# A nanobody against an SgrR family regulator

The target is an SgrR family transcriptional regulator from Bacillaceae.

Target sequence: MMRYGTYYLQLCDLFSTEDLIEVPLTRLAEEWKITTRYAKKIIQELHKQQIIEWTPGRGRGNLSKLRLLYDKHEVVIGLAKEHVRKRKIQEAFSVIQTHAPEVKENFVDWLSDPSL

Starting nanobody, numbered sequentially along the chain: QVQLVESGGRLVQTGGSLRLSCAASGDTRFLNRMGWFRQAPGKEREFVAAINWDVGRTYYADSVAGRFTISRDNAKNTVALQMNSLKPEDTAIYYCAASDRVMGPYEFDYWGQGTQVTVSS

The two are predicted to dock like this:
């Protein structure tokens, strides 16, 4: 499973209309119900893996600038396929239903294709 | 294991066009991305273009944007790279690559043997 992929999808959900996200890490920590230190670790890892662009805020309360580099639909489908490879079908549908139910028919077509 | 076979590399004149093709075979059900990299003599291998298999989103290096087009052929396991307005700087071995990862570093797990593209003045 791609590490922190669920947090990436939550960023997509929270900021679906923004090209450049400006948010304090404390706000993300509150949304994710984790410590700010852990939220920073998640953002650092996403940046290190080139999944997001990240410019840290300076000083207390300053806004981090984020850019999400991958389309939500491709990430949802890819994570769902990863669950199928591990024979975790229910988890695959859970990811789709939670983040992008509109891709469900595309995924079902892929899952049902006997040529694959 | 996934096997990738490139074709189409040859000598062309500056300003010309060329289409590369790559066929994937083997365990291709879980592929998420396919793409092209290139390596000129004495330089590091660099990303050229990629396409997401399911949604069709394309990605391009700045150096080729507007000139190259990656597409998925009618065969589900084949991608093509249409290269227009070719420059001598495009001279390189072009490698097809594939990954079963949806995002993360531009590291691909499967690689072809490469096809030579040479652009003459």
């Amino acid at each position: 499973m791609m590490r922190y992929g669920t947090y990436y999808l939550q960023l997509c959900d929270l900021f679906s209309t923004e090209d450049l996200i400006e948010v304090p890490l404390t706000r993300l920590a509150e949304e994710w119900k984790i410590t700010t230190r852990y939220a920073k670790k998640i953002i650092q890892e996403l940046h290190k893996q080139q999944i997001i662009e990240w410019t840290p805020g300076r000083g207390r309360g300053n806004l981090s600038k984020l850019r999400l580099l991958y389309d939500k639909h491709e990430v949802v489908i890819g994570l769902a396929k990863e669950h199928v490879r591990k024979r975790k079908i229910q988890e695959a549908f859970s990811v789709i239903q939670t983040h992008a139910p509109e891709v469900k028919e595309n995924f079902v077509d892929w899952l049902s294709d006997p040529s694959l | 294991q996934v096997q990738l076979v490139e074709s189409g590399g040859r000598l062309v004149q500056t300003g010309g066009s060329l289409r590369l093709s790559c066929a994937a075979s083997g365990d291709t059900r879980f592929l998420n991305r396919m793409g092209w990299f290139r390596q000129a003599p004495g330089k590091e291998r660099e990303f050229v273009a990629a396409i997401n298999w399911d949604v069709g989103r394309t990605y391009y290096a700045d150096s080729v944007a507007g000139r190259f087009t990656i597409s998925r052929d009618n065969a589900k396991n084949t991608v093509a790279l249409q290269m227009n307005s070719l420059k001598p700087e495009d001279t390189a071995i072009y490698y097809c690559a594939a990954s079963d990862r949806v995002m993360g570093p531009y590291e691909f797990d499967y690689w072809g043997q490469g096809t030579q593209v040479t652009v003459s003045s």

Every structure and outcome we discuss is computed, and none has been measured.

## CDR3 and CDR1 at the target's surface

Our first candidate carries L31I and M103F. In CDR1, Leu31 only grazes the target's Lys81, while Met103 in CDR3 rests against the target's Tyr8, Ile51, Tyr70 and Val75. The pair is predicted to be affinity-enhancing, and this becomes our template, the design we build on.

Ile31 still just grazes Lys81, but Phe103 keeps the methionine's partners and adds the target's Met1 and Gly5. Elsewhere, the binder's Arg33 gains a salt bridge to Glu74, and its Val102 reaches Leu79. An aromatic ring plausibly fills this hydrophobic patch better, though we cannot credit either substitution alone.

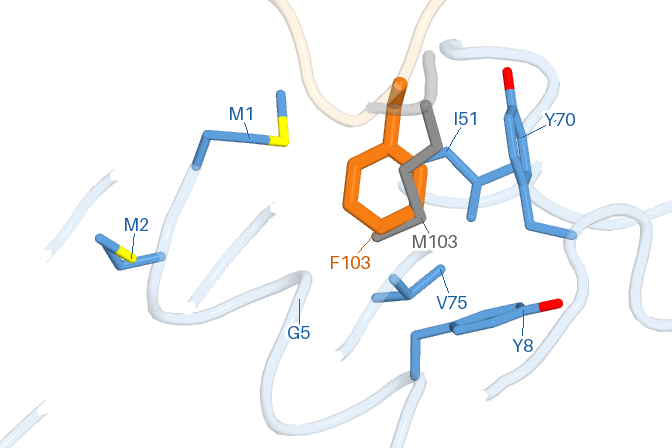
M103F near the target's Met1, Gly5, Tyr8, Ile51, Tyr70 and Val75, with the old side chain gray, the new one orange and target residues blue. Here and below, any dashes link polar atoms that lie close in one sampled model; only those that persist from model to model count as bonds in the text.

Next come F30R and F103V. Phe30 in CDR1 lies against the target's Lys81, Val84, Arg85 and Trp110, and Phe103 occupies the patch we just saw. With these in place, the binder is predicted to underperform the template by a wide margin. No reliable binding geometry emerges, so we can only infer that arginine is unwelcome beside positive residues, or that valine is too small for its site.

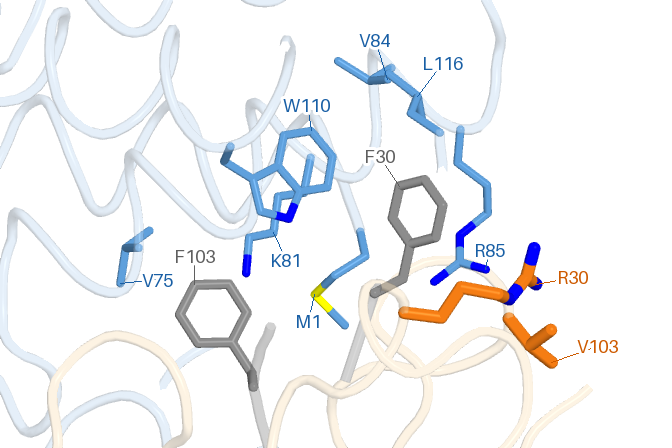
F103V and F30R, laid onto the earlier design's pose, with the target's Met1, Val75, Lys81, Val84, Arg85 and Trp110.

Now take P105I, in CDR3, where the proline has only glancing contact with the target's Tyr70. The predicted affinity exceeds the template's, so we carry it forward. Ile105 nestles against Tyr70 and makes a backbone hydrogen bond to it. Proline lacks an amide hydrogen and restricts the backbone, so replacing it may help the loop meet the tyrosine.

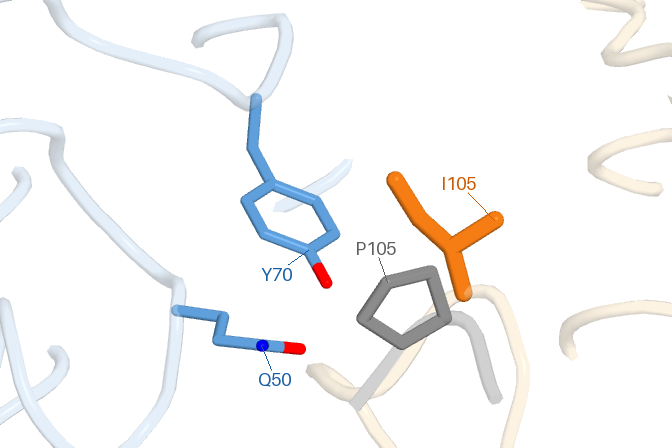
P105I beside the target's Gln50 and Tyr70.

## Along the helix from Glu74 to Arg85

The following candidate combines N32D and R33K in CDR1. Asn32 brushes the target's Gly78 and Lys81, and Arg33 has its salt bridge to Glu74. The pair is instructive because it is predicted to impair binding, and the template stays.

Asp32 puts negative charge near Glu74, while Lys33 finds no stable partner despite remaining positive. The binder's Arg29 also loses a hydrogen bond to the backbone of Trp110. Repulsion and the missing salt bridge could each contribute.

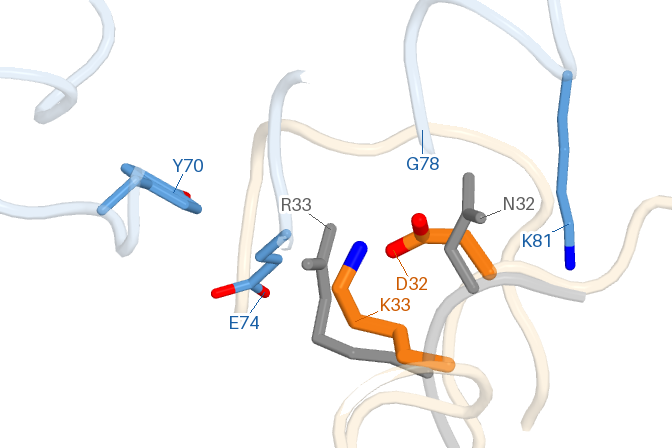
N32D and R33K with the target's Tyr70, Glu74, Gly78 and Lys81.

Consider N32I with V102F. Asn32 is again at the fringe, and Val102 in CDR3 sits on the target's helix against Val75, Gly78, Leu79 and Glu82. Applied to this binder, the pair is predicted to be strongly detrimental.

Ile32 now leans on Lys81. Phe102 reaches Tyr70 and Glu74 and makes a backbone hydrogen bond to Glu82, but leaves Leu79. CDR2 gains contacts with Tyr70, whereas the binder's Arg29 loosens its hold on Trp110 and Leu111, and its Phe30 loses Lys81. Perhaps the added bulk displaces CDR1, which would outweigh the new contacts.

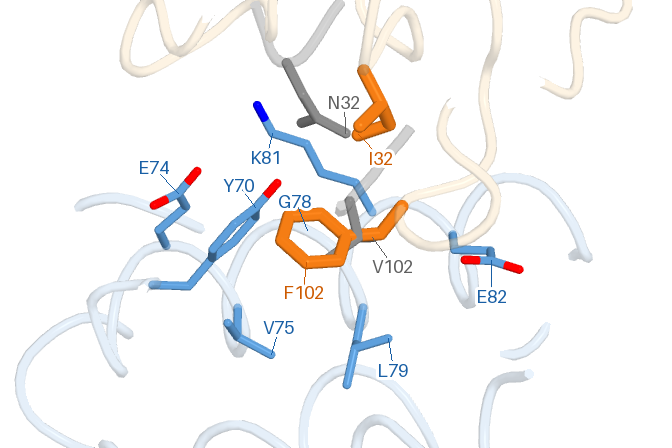
V102F and N32I among the target's Tyr70, Glu74, Val75, Gly78, Leu79, Lys81 and Glu82.

Then we have F30I and F103P. Phe30 covers the target's Lys81, Val84, Arg85 and Trp110, and Phe103 its Gly5, Tyr8, Ile51, Tyr70 and Val75. The predicted effect on binding is sharply negative, and the binder cannot be placed with confidence. Both replacements are nonpolar, so size and shape probably matter at one or both sites, and proline may also distort CDR3.

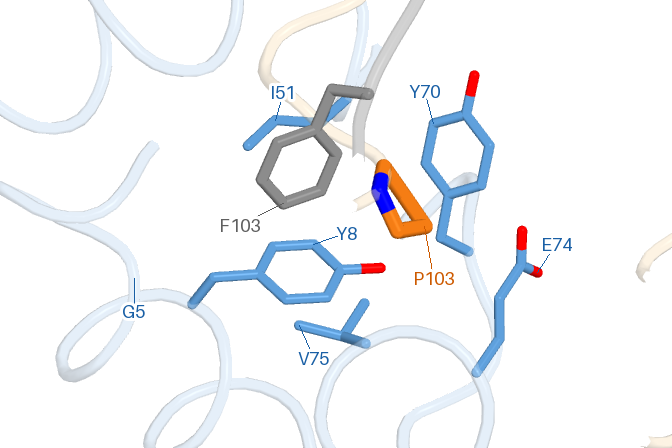
F103P with the target's Gly5, Tyr8, Ile51, Tyr70, Glu74 and Val75.

In CDR2, the next substitution is D54N. Asp54 touches the target's Ile77 and forms a salt bridge with Lys81. We classify this one as strongly affinity-reducing in the prediction. The nanobody adopts a different pose, with Asn54 hydrogen-bonded to Glu74. The two side chains are similar in shape, which suggests that the charge helps position this particular template.

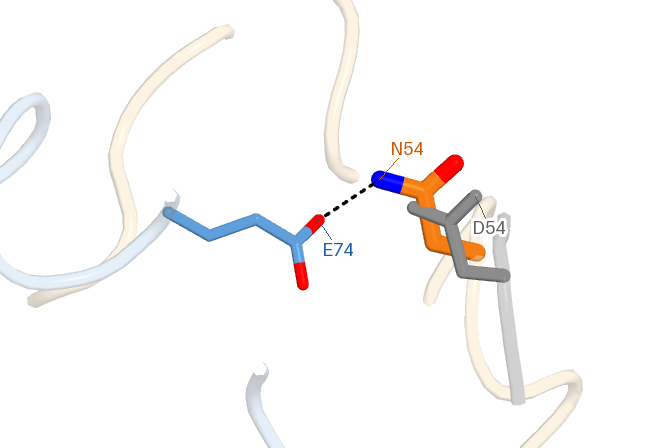
D54N and the target's Glu74, with the old binder laid onto the new pose.

## CDR1 and the region around Trp110

Now we try R29F and Y59W. Arg29 in CDR1 hydrogen-bonds with the target's Trp110 and Leu111, and lies against both and Leu116. Tyr59 in CDR2 hardly reaches Glu74. With these substitutions, the binder is predicted to outperform the template and takes its place.

Phe29 settles among the target's Lys81, Val84, Phe107, Trp110, Leu111 and Leu116, with a backbone hydrogen bond to Lys81. Trp59 remains peripheral. Other binder residues adjust: Ile31 gains a backbone hydrogen bond to Lys81, Arg57 forms a salt bridge with Glu74, and Asp54 meets Trp110 as Phe30 lets go of it. Burying a ring in this largely hydrophobic pocket is the likeliest explanation, although this pair does not isolate it.

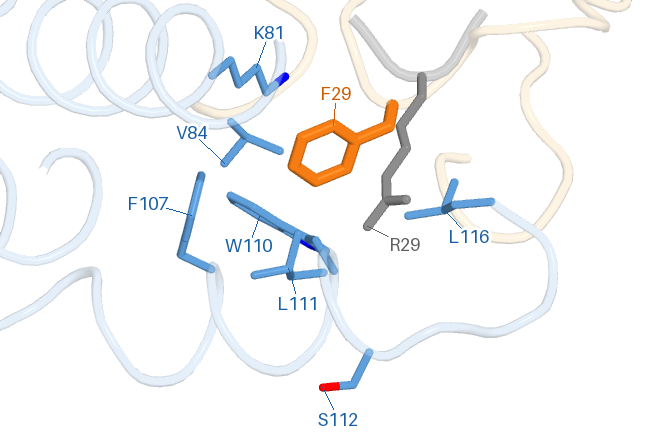
R29F among the target's Lys81, Val84, Phe107, Trp110, Leu111 and Leu116.

The next candidate pairs F29R with D54N. Phe29 fills that pocket, while Asp54 touches the target's Ile77 and Trp110 and pairs with Lys81. The predicted affinity trails the template's by a long way. The pose shifts, with Arg29 forming a salt bridge to the target's Asp109 and Asn54 again turning to Glu74. Losing both the ring and the charge may leave too little to hold the binder in position.

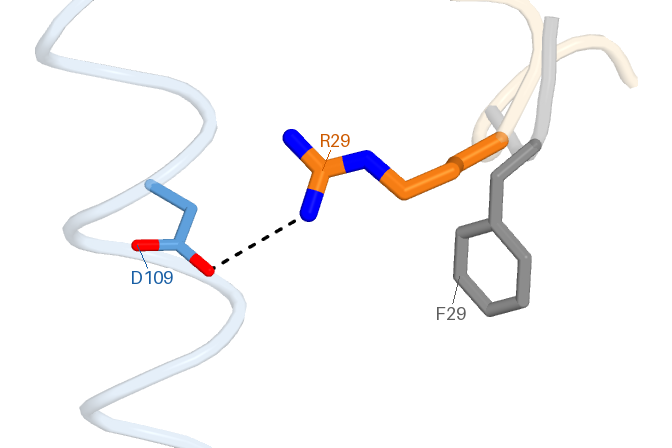
F29R and the target's Asp109, with the old binder laid onto the new pose.

## Around Lys81, Arg85 and Tyr70

We move to N32V and D100T. Asn32 skims the target's Gly78 and Lys81, and Asp100 in CDR3 makes a salt bridge with Arg85. These deserve a look, since they are predicted to weaken binding. Val32 is as marginal as the asparagine, and Thr100 only brushes Glu82 and Arg85. The lost charge pair is the more visible cause, but position 32 may contribute.

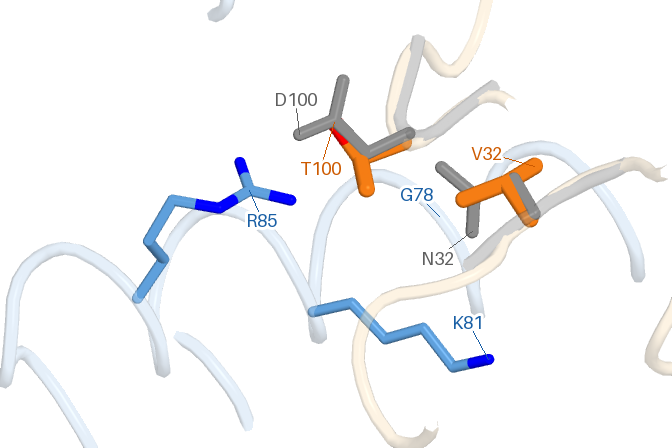
D100T and N32V near the target's Gly78, Lys81 and Arg85.

Next are F29Y and F30D. Phe29 sits in the target's Trp110 pocket, and Phe30 against its Lys81, Val84 and Arg85. In this binder, the combination is expected to be severely detrimental, and it yields no trustworthy pose. Tyrosine would bring a hydroxyl into nonpolar surroundings, and aspartate would remove a broad packing surface. Either might be responsible.

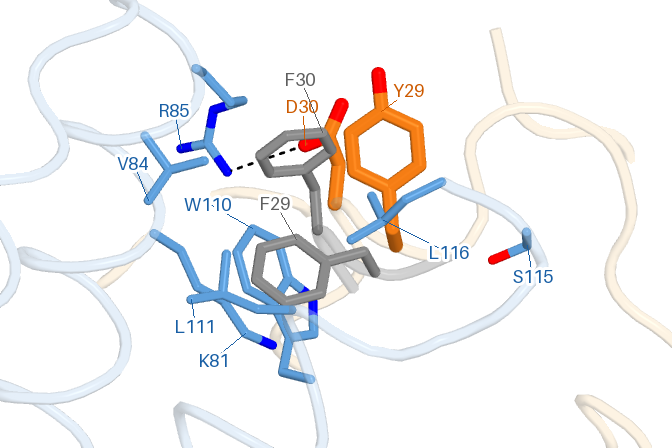
F29Y and F30D with the target's Lys81, Val84, Arg85, Trp110, Leu111 and Leu116.

What about F30H with F103H? Phe30 rests on the target's helix as before, and Phe103 on its Gly5, Ile51, Tyr70 and Val75. The computed effect is strongly negative, and the binder's placement is uncertain. Histidine keeps a flat ring but is smaller and more polar, so a ring alone seems insufficient in at least one of these sites.

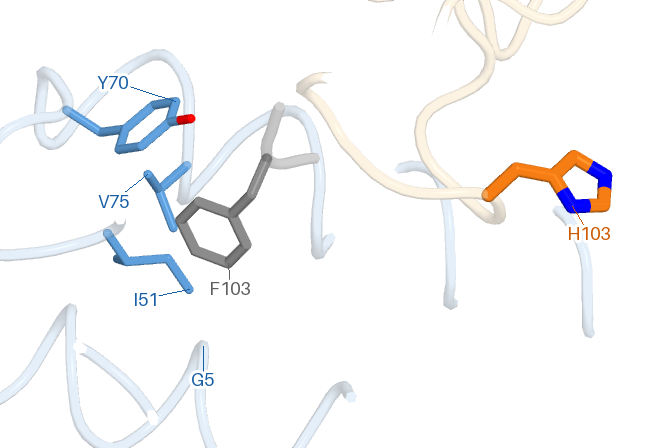
F103H, laid onto the earlier design's pose, with the target's Gly5, Ile51, Tyr70 and Val75.

Here is R33L on its own. In the current template, Arg33 makes only light contact with the target's Tyr70 and Glu74. The prediction classes it as strongly affinity-reducing.

Leu33 has no lasting contact with the target. The binder's Arg57 loses its hydrogen bond to the backbone of Leu69, and its Ile105 slips off Tyr70. Arg33's own contacts don't explain so large a drop; it may support the neighboring loops.

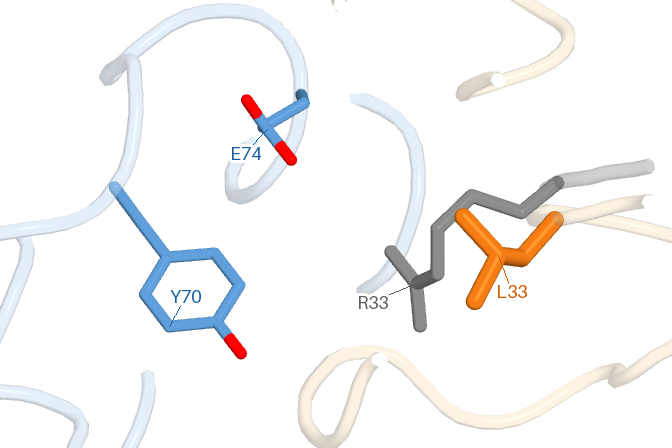
R33L near the target's Tyr70 and Glu74.

## The three loops on the Lys81 helix

This candidate has F29R and V102P. Phe29 occupies the pocket between the target's Val84 and Trp110, and Val102 touches its Val75, Gly78 and Leu79. With both in place, the binder is predicted to fall far short of the template.

Arg29 hydrogen-bonds to the target's Trp110, Asp113 and Ser115, but gives up Lys81, Val84, Phe107 and Leu111. Pro102 loses Val75, and the binder's Ile31 loses its hydrogen bond to Lys81. The new polar contacts apparently do not repay the lost packing, though the substitutions' shares are unknown.

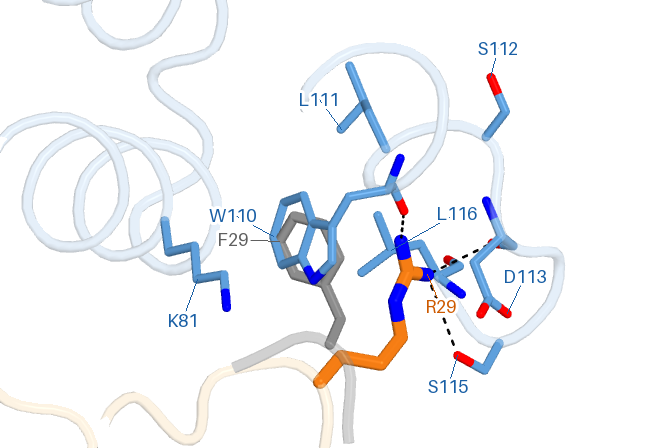
F29R with the target's Lys81, Trp110, Leu111, Asp113, Ser115 and Leu116.

Now F30D comes alone, replacing the ring that lies across the target's Lys81, Val84 and Arg85. Its predicted affinity is far below the template's, with no dependable pose. So this substitution could by itself account for the result with F29Y, leaving tyrosine unjudged. Although the neighbors are positive, the site seems to want a ring against Val84 and the hydrocarbon stems of lysine and arginine.

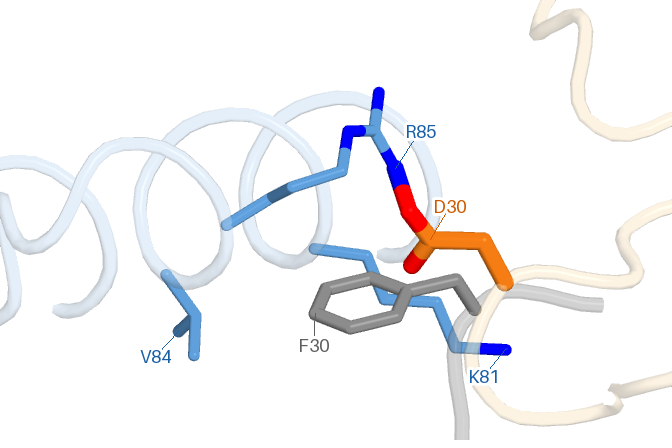
F30D beside the target's Lys81, Val84 and Arg85.

We also revisit D54N, alone on the template containing Phe29. Asp54 contacts the target's Ile77 and Trp110 and forms its salt bridge with Lys81. This is worth noting because predicted binding hardly moves, and we keep the template.

Asn54 stays against Ile77 and holds Lys81 through a hydrogen bond. This candidate differs from the one with F29R and D54N only at position 29, so Phe29 probably secures the pose well enough to make the charge dispensable.

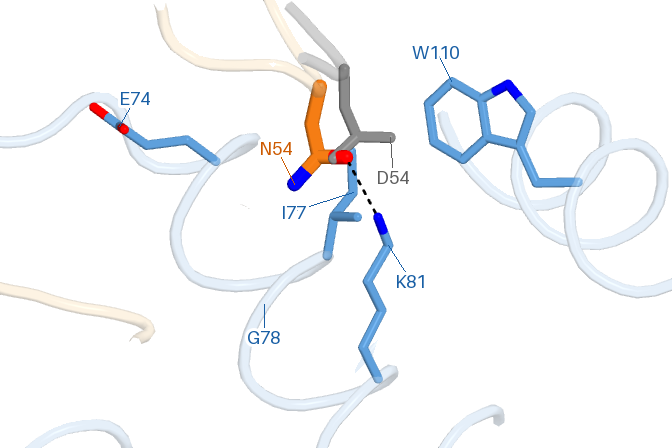
D54N with the target's Glu74, Ile77, Gly78, Lys81 and Trp110.

## What this target wants

The best design carries R29F, L31I, Y59W, M103F and P105I. It is predicted to bind far better than the starting nanobody, with a confidently modelled interface.

Final sequence: QVQLVESGGRLVQTGGSLRLSCAASGDTFFINRMGWFRQAPGKEREFVAAINWDVGRTWYADSVAGRFTISRDNAKNTVALQMNSLKPEDTAIYYCAASDRVFGIYEFDYWGQGTQVTVSS

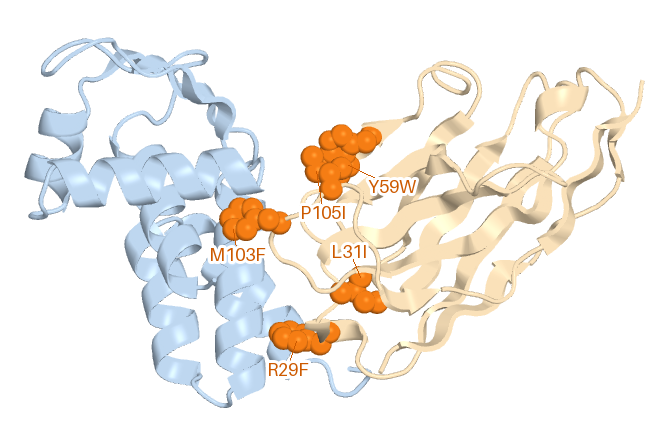
The final complex, with the target pale blue, the binder pale orange and side chains that differ from the start as orange spheres.

The predictions favor phenylalanine at three binder positions: 29 in the target's Trp110 pocket, 30 across Lys81, Val84 and Arg85, and 103 against Ile51, Tyr70 and Val75. Position 103 never changes alone, so its case is less direct. They also favor a compact valine at 102, over the target's Gly78, and isoleucine rather than proline at 105, beside Tyr70.

Around that core, the favored binder offers Asp100 to the target's Arg85, Asn52 and Arg57 to Glu74, and Asp54 to Lys81, where asparagine also serves once Phe29 is present. It keeps Arg33 despite that residue's slight contact.

The predictions argue against aspartate at 30 and leucine at 33. More tentatively, since these come in pairs, they discourage arginine at 29, smaller or polar residues at 103, bulk or proline at 102, and negative charge at 32 near the target's Glu74.